The target was a HEPN domain-containing protein from Chitinophagaceae, possibly represented here by a single domain, and the binder was an antibody Fv.

Target sequence: MKDDERNYVEQWLEKAANDLLAARLILDHQPIILDISCFHCQQAVEKYLKTFLIFHKKDFPKTHNIDLLLKNCSTINDRFKEVDVKNLEDFAVRGRYPHDFLLPSVEEAEEFYQITLEIKELVIMEIKGRS

Starting Fv: VH: QVQLQESGPGLVKPSETLSLTCSISGVSLFRGRLSWIRQSPGKGLEWIGYIFGKRITEYNPSLKSRLTISVDTSKNQFSLKITSVTAADTAVYYCASSDDDESDHFEYWGQGTPVTVSS VL: EIVLTQSPATLSVSPGGRASLSCRASQSIENDLSWYQQKPGQAPRLVIYGASNRATDISPRFSGSRSGTDFNLTISRMQSGDFAVYFCQQTFQIPVTFGQGTKLEIK

Predicted complex (target, then binder):
């Protein structure tokens, strides 16, 4: 992989890590805005999956639909089928209507954070050649 | 403070399944890579595999076809199963964990449990 | 798989002396090398991670270093509790592997 291509992949990884950091900070210090923590989990998952596709030089639609991104990643590495992201995608469309607002418990937000870490693990293992 | 403790039978017959459990206290079950490592006089320290989160497993390729590592979140436990054991599986078995998702080294270790495979 | 070769197999050092243990990786592993201390009947204990970072509560008498694929653990002013077997370990690539150990014994 050329240096320019590696730098681009690493820029995406950095952006995903920023979202993951934001999600963790909110969980640790501001547990009254856990919907925002889960939003950052959704953003991190989206970015990690896009990074995986970029690493494999695959095109993908410009989308926030992590289920579609997961499907595309699964065609390359079927281990992505092992991770159930549940309703994490709901946090991409936050606050569209007052009654559609999702307020996760601490336990639910921790679970979404762990799902995000599992997606990160699969992506990092592939990019760094640890598999 | 994180504490790990192995449990399981110390004697297993050849061709049967070795089954061990590691109990975790002091932290969330899903913070680090929950690993199994064994030690024998002939082979030294040998990494068996890990589970990360609830589902992401990695296994030593030399053992992969015989291994299952799983987690039981309700009991704060994770387990190791090795099928079709032979004398080569005789070892002291350790459970171990990294501190978090950013760490690959083994910060926490159980005391170890000896397992003998013998008729 | 990545082989870690430790040398010497046994090293005799007088109390108060200085020990230098070597671990050589069969390929580049960057800084993904850790050192563990193991006393008889006990589990290994993390001493150094990331080639040169001391683990929690480890004396500054312990230091780790890297030159290419060659890694060293140095223990200054040896104390009775430092006589043990030391293992290096890499996490750069699956499978995770350990060196065969260096026994550090009293001279």
């Amino acid at each position: 992989m050329k240096d320019d291509e590696r730098n681009y992949v690493e820029q995406w990884l950095e952006k995903a890590a920023n979202d993951l950091l934001a999600a963790r900070l909110i969980l640790d210090h501001q547990p009254i805005i856990l919907d925002i923590s889960c939003f950052h989990c959704q953003q991190a998952v989206e970015k990690y999956l896009k990074t995986f596709l970029i690493f494999h030089k695959k095109d993908f639609p410009k989308t926030h639909n992590i289920d579609l991104l997961l499907k595309n990643c699964s065609t390359i590495n079927d281990r992505f089928k092992e991770v159930d992201v549940k309703n994490l995608e709901d946090f991409a469309v936050r606050g569209r209507y007052p009654h559609d607002f999702l307020l996760p418990s601490v336990e639910e937000a921790e679970e979404f954070y762990q799902i995000t870490l599992e997606i990160k693990e699969l992506v990092i293992m592939e990019i760094k050649g640890r598999s | 403070q994180v504490q790990l403790q192995e449990s399981g039978p110390g004697l297993v017959k050849p061709s049967e399944t070795l089954s061990l459990t590691c109990s975790i206290s002091g932290v969330s079950l899903f913070r680090g890579r929950l690993s199994w490592i064994r030690q024998s006089p002939g082979k030294g320290l040998e990494w068996i595999g890990y589970i990360f989160g609830k589902r992401i497993t990695e296994y030593n390729p030399s053992l992969k076809s015989r291994l299952t590592i799983s987690v039981d979140t309700s009991k704060n436990q994770f387990s190791l199963k090795i099928t079709s054991v032979t004398a080569a599986d005789t070892a002291v078995y350790y459970c171990a964990s990294s501190d978090d998702d950013e760490s690959d080294h083994f910060e926490y270790w159980g005391q170890g449990t000896p397992v003998t495979v013998s008729s | 798989e990545i082989v870690l070769t430790q040398s010497p197999a046994t090293l005799s050092v007088s109390p108060g002396g200085r020990a230098s243990l070597s671990c050589r990786a069969s390929q580049s592993i960057e800084n993904d090398l850790s050192w563990y201390q193991q006393k008889p009947g006990q589990a290994p204990r993390l001493v150094i991670y990331g080639a040169s970072n001391r683990a929690t509560d480890i004396s500054p008498r312990f230091s780790g270093s890297r030159s290419g694929t060659d890694f060293n653990l140095t223990i200054s002013r040896m104390q009775s509790g430092d006589f043990a077997v030391y293992f290096c370990q890499q996490t750069f690539q699956i499978p995770v592997t350990f060196g065969q150990g260096t026994k550090l014994e009293i001279k």

The site centred on a highly charged helical stretch from Glu110 to Lys128, together with neighbouring helices and the tail bearing Arg130. Antibody residues are marked VH or VL and numbered sequentially along each chain; unmarked residues belong to the target. All structures and binding changes described here were computational predictions, not experimental observations. Each mutant was compared with the parent sequence, the best design up to that point.

## Mutant 1: VL 94

VL Ile94→Glu altered a CDR-L3 residue that rested against Arg130. The change was predicted to impair binding severely, and no reliable complex emerged. Although glutamate can pair with arginine, this position may have needed nonpolar surface more than charge.

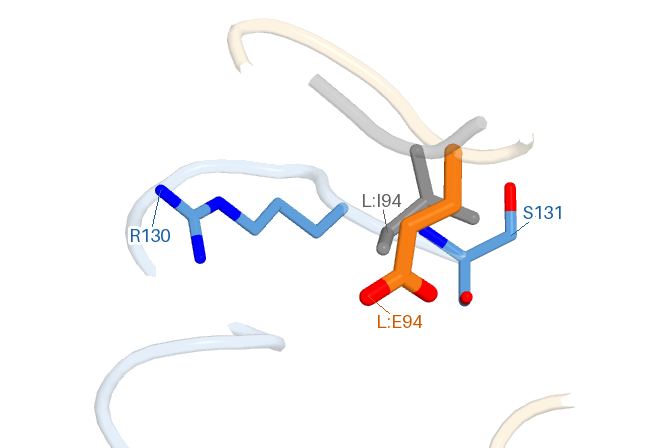
VL Ile94→Glu beside Arg130 and Ser131, with the old side chain gray, the new one orange and target residues blue. Each close-up shows one of several predicted models, with close polar atoms joined by dashes; a bond that most other predictions lack is treated as absent in the text.

## Mutant 2: VH 52

In CDR-H2, VH Phe52→Tyr added a hydroxyl to a ring lying against Leu117 and Glu121. Affinity was expected to fall sharply, and the Fv could not be placed with confidence. There may have been little room for a polar extension of the ring.

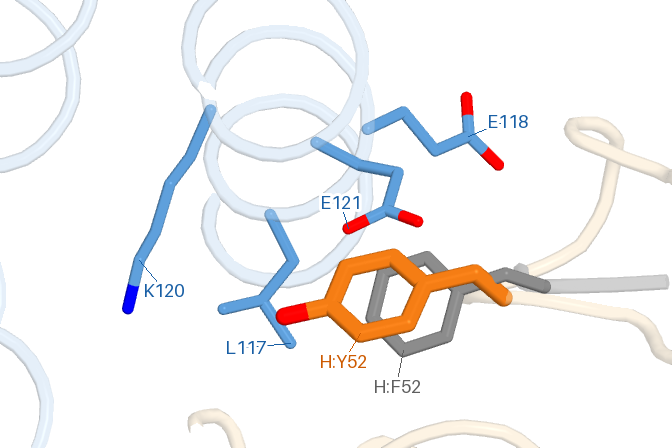
VH Phe52→Tyr with Leu117, Glu118, Lys120 and Glu121.

## Mutant 3: VH 50

VH Tyr50→Lys replaced a CDR-H2 residue hydrogen-bonded to Glu121. This was predicted to impair binding greatly, leaving the binding mode uncertain. An opposite charge was apparently insufficient, perhaps because lysine lacks a broad, flat group to present its hydrogen-bond donor.

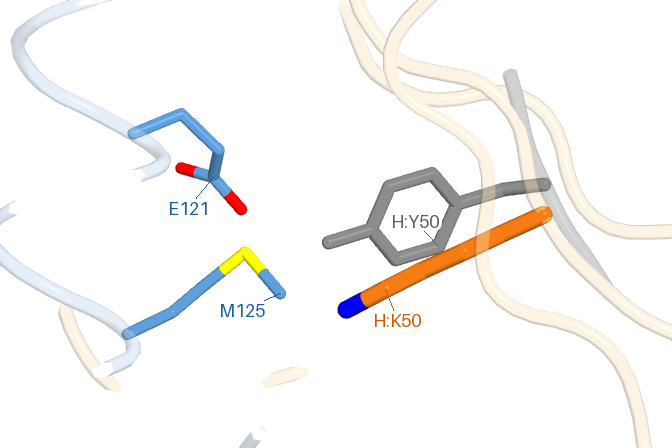
VH Tyr50→Lys near Glu121 and Met125.

## Mutant 4: VH 53 and 55

VH Gly53→Asn/Arg55→Met changed a glycine that grazed Gln114 and Glu118 and an arginine that formed a salt bridge with Glu118. A large reduction in affinity was expected, with no dependable model of the complex. Crowding at the glycine, loss of the salt bridge, or both could have been responsible.

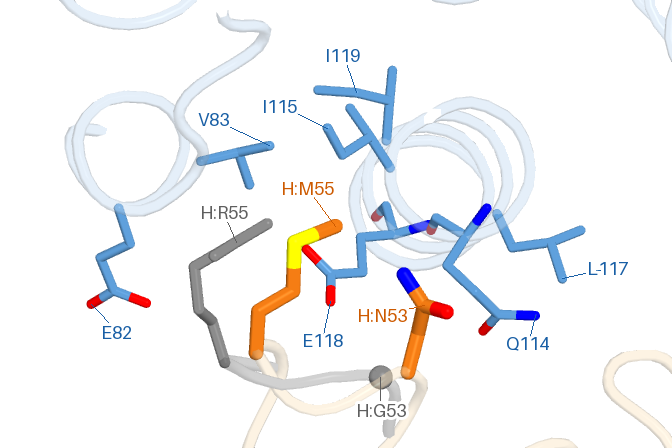
VH Gly53→Asn/Arg55→Met, overlaid on the parent's pose, near Gln114, Ile115 and Glu118.

## Mutant 5: VH 33 and 52

VH Arg33→Gln/Phe52→Lys altered both a CDR-H1 salt-bridge partner of Glu121 and the ring against Leu117 and Glu121. The pair was predicted to impair binding heavily, and no convincing arrangement was found. Removing an ion pair and placing a charge beside a leucine were both plausible costs, but could not be separated.

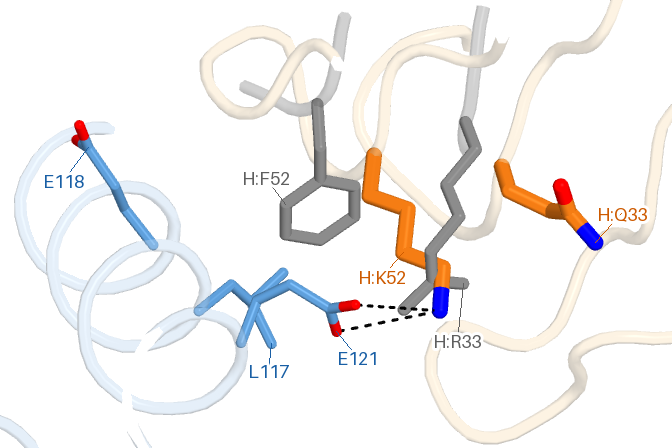
VH Arg33→Gln/Phe52→Lys with Leu117, Glu118 and Glu121.

## Mutant 6: VH 30 and 55

VH Phe30→Tyr/Arg55→His involved a CDR-H1 ring touching Gln114 and the arginine paired with Glu118. Predicted binding was essentially unchanged. VH Tyr30 only brushed Gln114, while VH His55 engaged Glu118 through side-chain and backbone hydrogen bonds. This suggested that hydrogen bonding could stand in for the salt bridge. The parent sequence was kept.

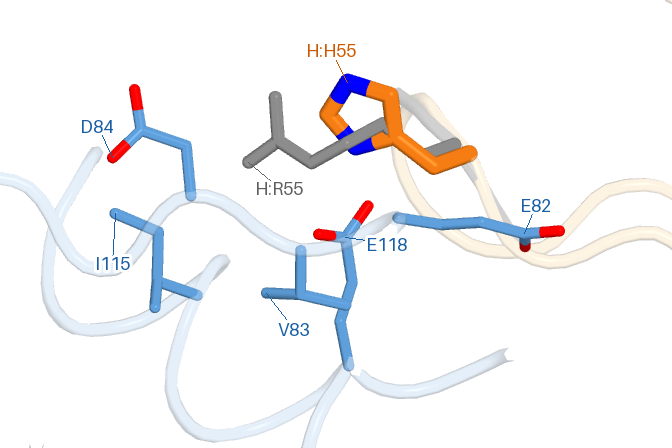
VH Arg55→His near Glu82, Asp84, Ile115 and Glu118.

## Mutant 7: VH 50

VH Tyr50→Arg again replaced the tyrosine bonded to Glu121. Affinity was expected to stay about level, and the change was not adopted. VH Arg50 formed a salt bridge with Glu121, but VH Phe30 left Gln114 and VH Arg31 approached the similarly charged Arg24. The flat guanidinium group may have mimicked tyrosine better than lysine's amine did.

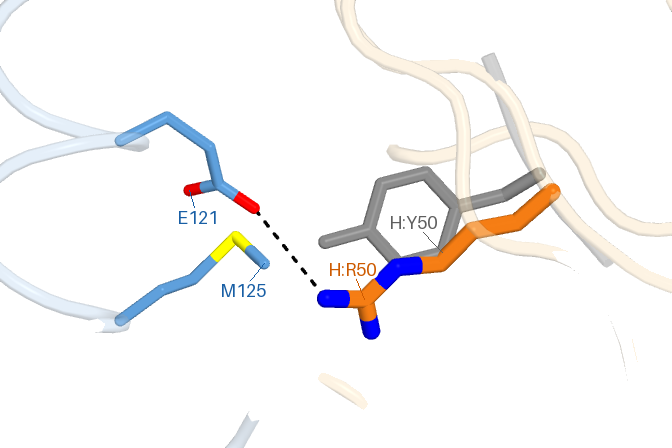
VH Tyr50→Arg near Glu121 and Met125.

## Mutant 8: VH 30

VH Phe30→Met exchanged the ring against Gln114 for a flexible chain. No appreciable effect on binding was predicted, so the parent sequence remained. The methionine made no lasting contact with the target, and VH Ile56 lost its contact with Glu121. The ring therefore seemed to contribute little in this background.

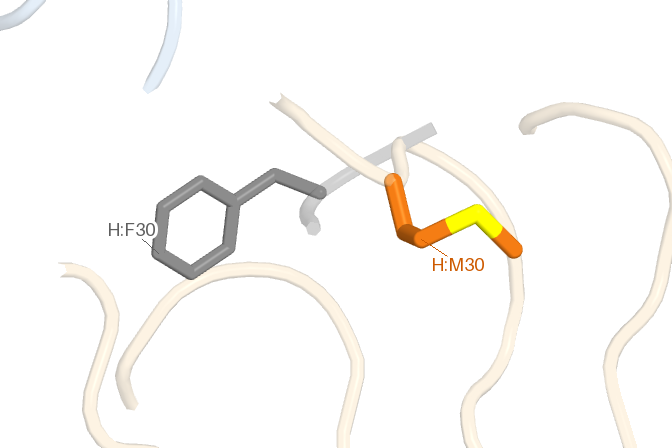
VH Phe30→Met, with the parent overlaid on the new pose and no target residue near enough to draw.

## Mutant 9: VH 55 and VL 94

VH Arg55→Leu with VL Ile94→Val altered the salt-bridge partner of Glu118 and the residue against Arg130. Together they were expected to reduce affinity markedly, and the complex was poorly defined. Leucine, like methionine earlier, offered Glu118 no side-chain hydrogen bond, but the shorter valine could also have been to blame.

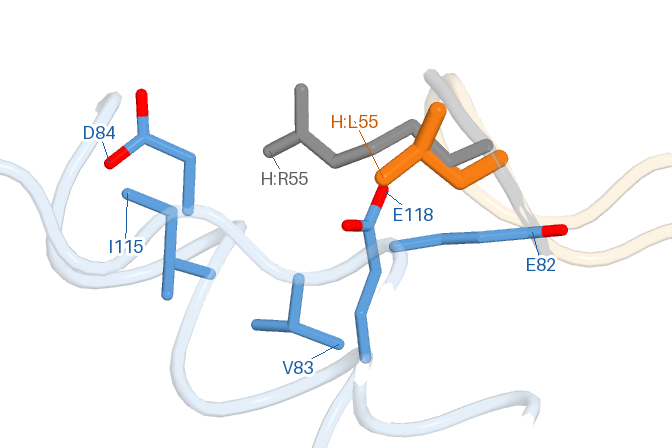
VH Arg55→Leu near Glu82, Asp84, Ile115 and Glu118.

## Mutant 10: VH 53

VH Gly53→His introduced a ring where glycine had lightly touched Gln114 and Glu118. Binding was predicted to be strongly impaired, with no trustworthy placement of the Fv. The loop probably needed glycine's small size or backbone freedom, which would also fit the result for the asparagine-containing mutant.

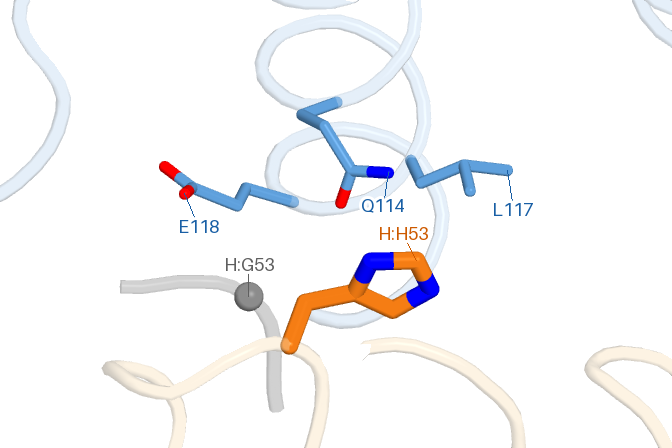
VH Gly53→His with Gln114, Leu117 and Glu118.

## Mutant 11: VH 52

VH Phe52→Met put a flexible, nonpolar chain in place of the ring against Leu117 and Glu121. The change was predicted to improve binding, and this mutant became the parent sequence. Methionine kept both contacts, while VH Ser28 gained a hydrogen bond to Glu110. Backbone hydrogen bonds also joined VH Phe30 to Arg24 and VH Lys54 to Gln114. A slimmer side chain may have let the loops settle against the target without the polarity of tyrosine or lysine.

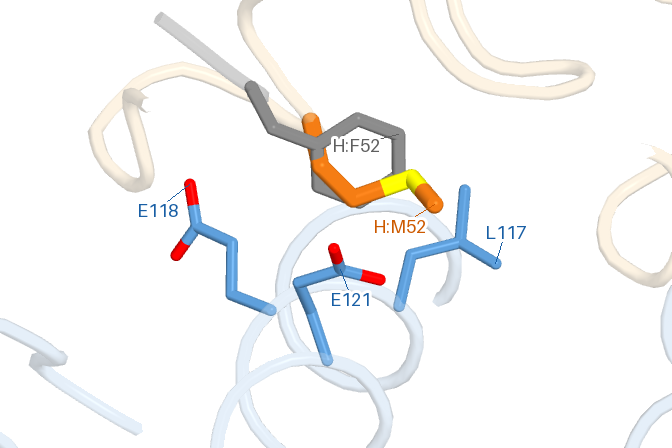
VH Phe52→Met with Leu117, Glu118 and Glu121.

## Mutant 12: VL 30

VL Glu30→Arg reversed the charge of a CDR-L1 residue with no persistent target contact. Expected affinity was much the same, and the change was set aside. The arginine likewise found no steady partner, consistent with a position outside the interface.

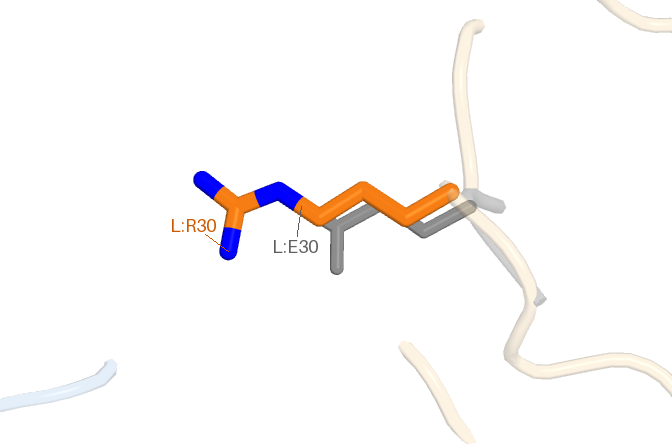
VL Glu30→Arg, with no target residue close enough to show.

## Mutant 13: VH 56

VH Ile56→Leu shifted the branch point of a CDR-H2 side chain nestled against Glu118, Glu121 and Leu122. This was predicted to impair binding. Leucine touched the same residues, but the hydrogen bonds gained with VH Met52 disappeared. Salt bridges formed from VH Arg55 to Glu111 and from VH Asp104 to Lys128, and VH Asp101 packed against Lys120, apparently without compensating. Isoleucine's shape may have held the Fv in a more favorable position.

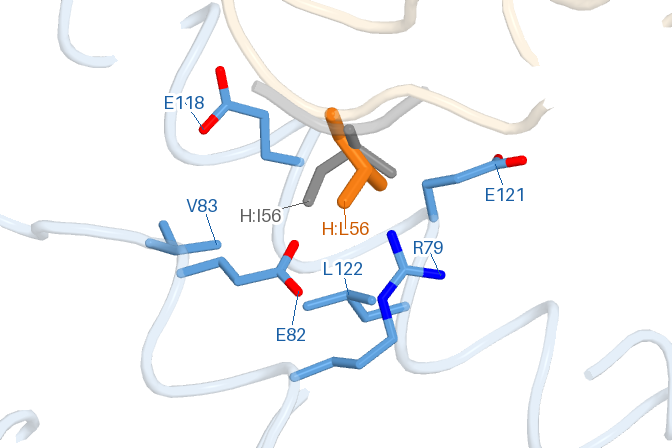
VH Ile56→Leu among Arg79, Glu118, Glu121 and Leu122.

## Mutant 14: VL 30 and 94

VL Glu30→Arg/Ile94→Tyr combined the charge reversal away from the target with replacement of an isoleucine that by now only skimmed Arg130. The pair was expected to enhance affinity, and both changes were carried forward. VL Tyr94 lay against Arg130, and their backbones formed a hydrogen bond. VH Asp101 gained packing against Lys120, although the backbone bonds from VH Phe30 to Arg24 and VH Lys54 to Gln114 were lost. Since VL Arg30 still had no steady contact and had been neutral alone, the tyrosine probably supplied the gain, offering Arg130 a broader surface than the other residues tried.

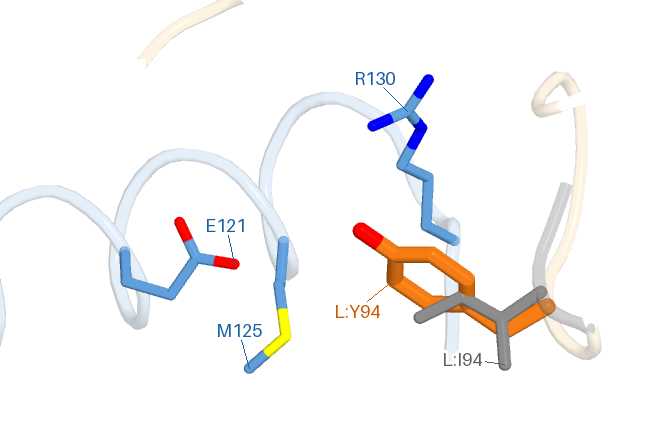
VL Ile94→Tyr with Glu121, Met125 and Arg130.

## Mutant 15: VH 101

In CDR-H3, VH Asp101→His replaced a residue that touched Leu117 and Lys120 and formed a salt bridge with the lysine. Binding was predicted to improve, making this the new parent sequence. Histidine packed against Leu20 as well as Leu117 and Lys120, and made a backbone hydrogen bond with Lys120. VH Lys54 regained its backbone bond to Gln114. Fuller coverage of the leucines seemed to outweigh the loss of Lys120's salt bridges, including that with VH Glu102, and its new proximity to the positive VH Arg33.

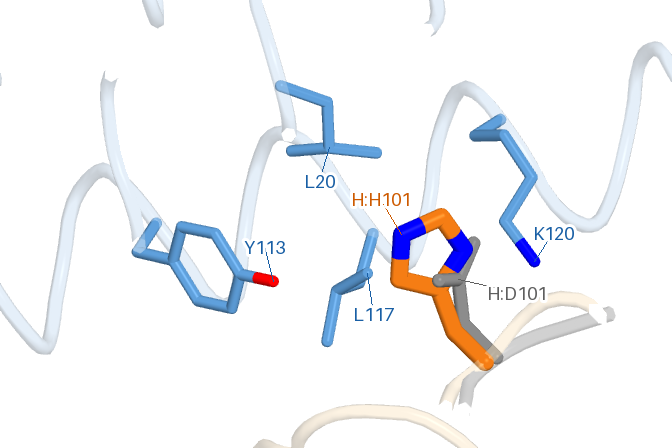
VH Asp101→His with Leu20, Tyr113, Leu117 and Lys120.

## Mutant 16: VH 56 and 102

VH Ile56→Leu/Glu102→Asp changed the isoleucine against Glu118, Glu121 and Leu122 and a CDR-H3 glutamate in marginal contact with Ala17 and Tyr48. A steep drop in affinity was expected. Leucine retained the same neighbours, VH Asp102 paired with Lys120, and VH Arg55 paired with Glu111. VH Arg33 moved away from Lys120, but VH Ser28 lost its bond to Glu110 and VH Arg31 no longer packed against Arg24. The leucine, unfavorable alone in an earlier parent, probably contributed; the aspartate's share was unknown.

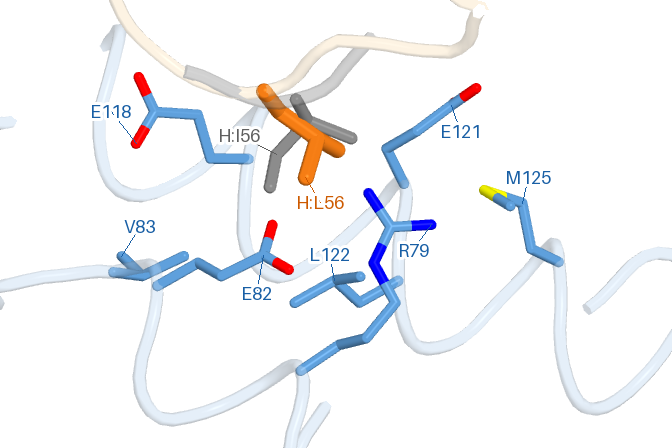
VH Ile56→Leu with Glu118, Glu121, Leu122 and Met125.

## Mutant 17: VH 30 and 54

VH Phe30→Leu/Lys54→Arg altered a ring now resting on Tyr113 and Gln114, along with a CDR-H2 lysine that paired with Glu111, touched Gln114 and made backbone hydrogen bonds with Gln114 and Glu118. The combination was predicted to impair binding substantially. VH Leu30 packed against Gln114 and made a backbone bond with it, but missed Tyr113. VH Arg54 kept Glu111 and Glu118 but lost Gln114. VH Ser28 released Glu110, and VL Arg30 approached the positive Arg6. On the other hand, VH Glu102 regained Lys120, and VH Arg33 moved clear of Lys120 and Arg130. These mixed shifts did not clearly explain so large a loss, and neither change could be singled out.

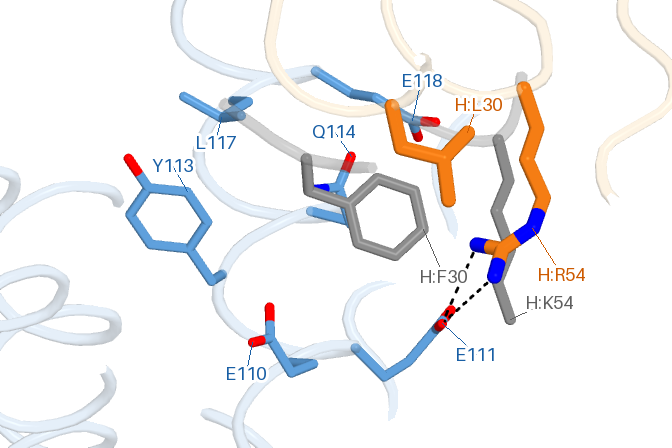
VH Phe30→Leu/Lys54→Arg near Glu110, Glu111, Tyr113, Gln114 and Glu118.

## The resulting design

The best design was mutant 15, carrying VH Phe52→Met/Asp101→His and VL Glu30→Arg/Ile94→Tyr. Its interface was modelled with confidence, and it was predicted to bind far better than the starting Fv.

Final Fv: VH: QVQLQESGPGLVKPSETLSLTCSISGVSLFRGRLSWIRQSPGKGLEWIGYIMGKRITEYNPSLKSRLTISVDTSKNQFSLKITSVTAADTAVYYCASSDDHESDHFEYWGQGTPVTVSS VL: EIVLTQSPATLSVSPGGRASLSCRASQSIRNDLSWYQQKPGQAPRLVIYGASNRATDISPRFSGSRSGTDFNLTISRMQSGDFAVYFCQQTFQYPVTFGQGTKLEIK

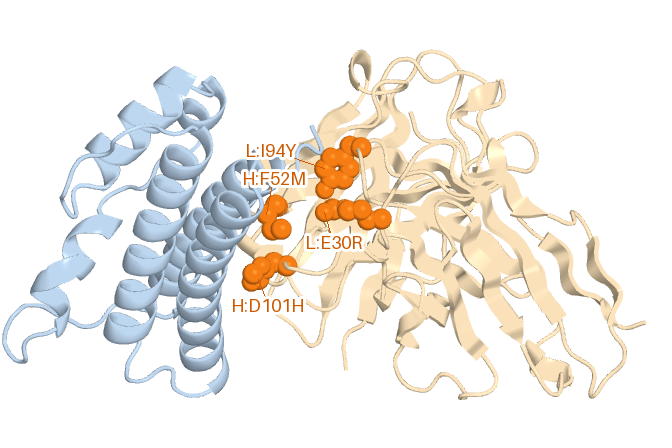
The final complex, with the target pale blue, the Fv pale orange and side chains differing from the start as orange spheres.

The predictions favored a binder that met the target's acidic helix with positive charges and hydrogen-bond donors: VH Lys54 at Glu111, VH Arg55 at Glu118, and VH Arg33 and Tyr50 at Glu121. Histidine appeared tolerable at VH 55, and arginine at VH 50. Around this core, VH Ser28 bonded to Glu110, while VH Arg31, Glu58 and Asp104 paired with Asp28, Arg79 and Arg130, respectively, although none of these was varied.

The predicted gains came from side-chain fit. The target favored flexible, nonpolar methionine at VH 52 against Leu117, histidine at VH 101 across Leu20, Leu117 and Lys120, and tyrosine at VL 94 against Met125 and Arg130. Glycine at VH 53 and isoleucine at VH 56 were best retained, whereas VL 30 seemed to matter little.

The predictions argued against polar groups at VH 52, lysine at VH 50, glutamate at VL 94 and, less certainly, nonpolar residues at VH 55. Even on this highly charged surface, an added salt bridge was no guarantee of better predicted binding.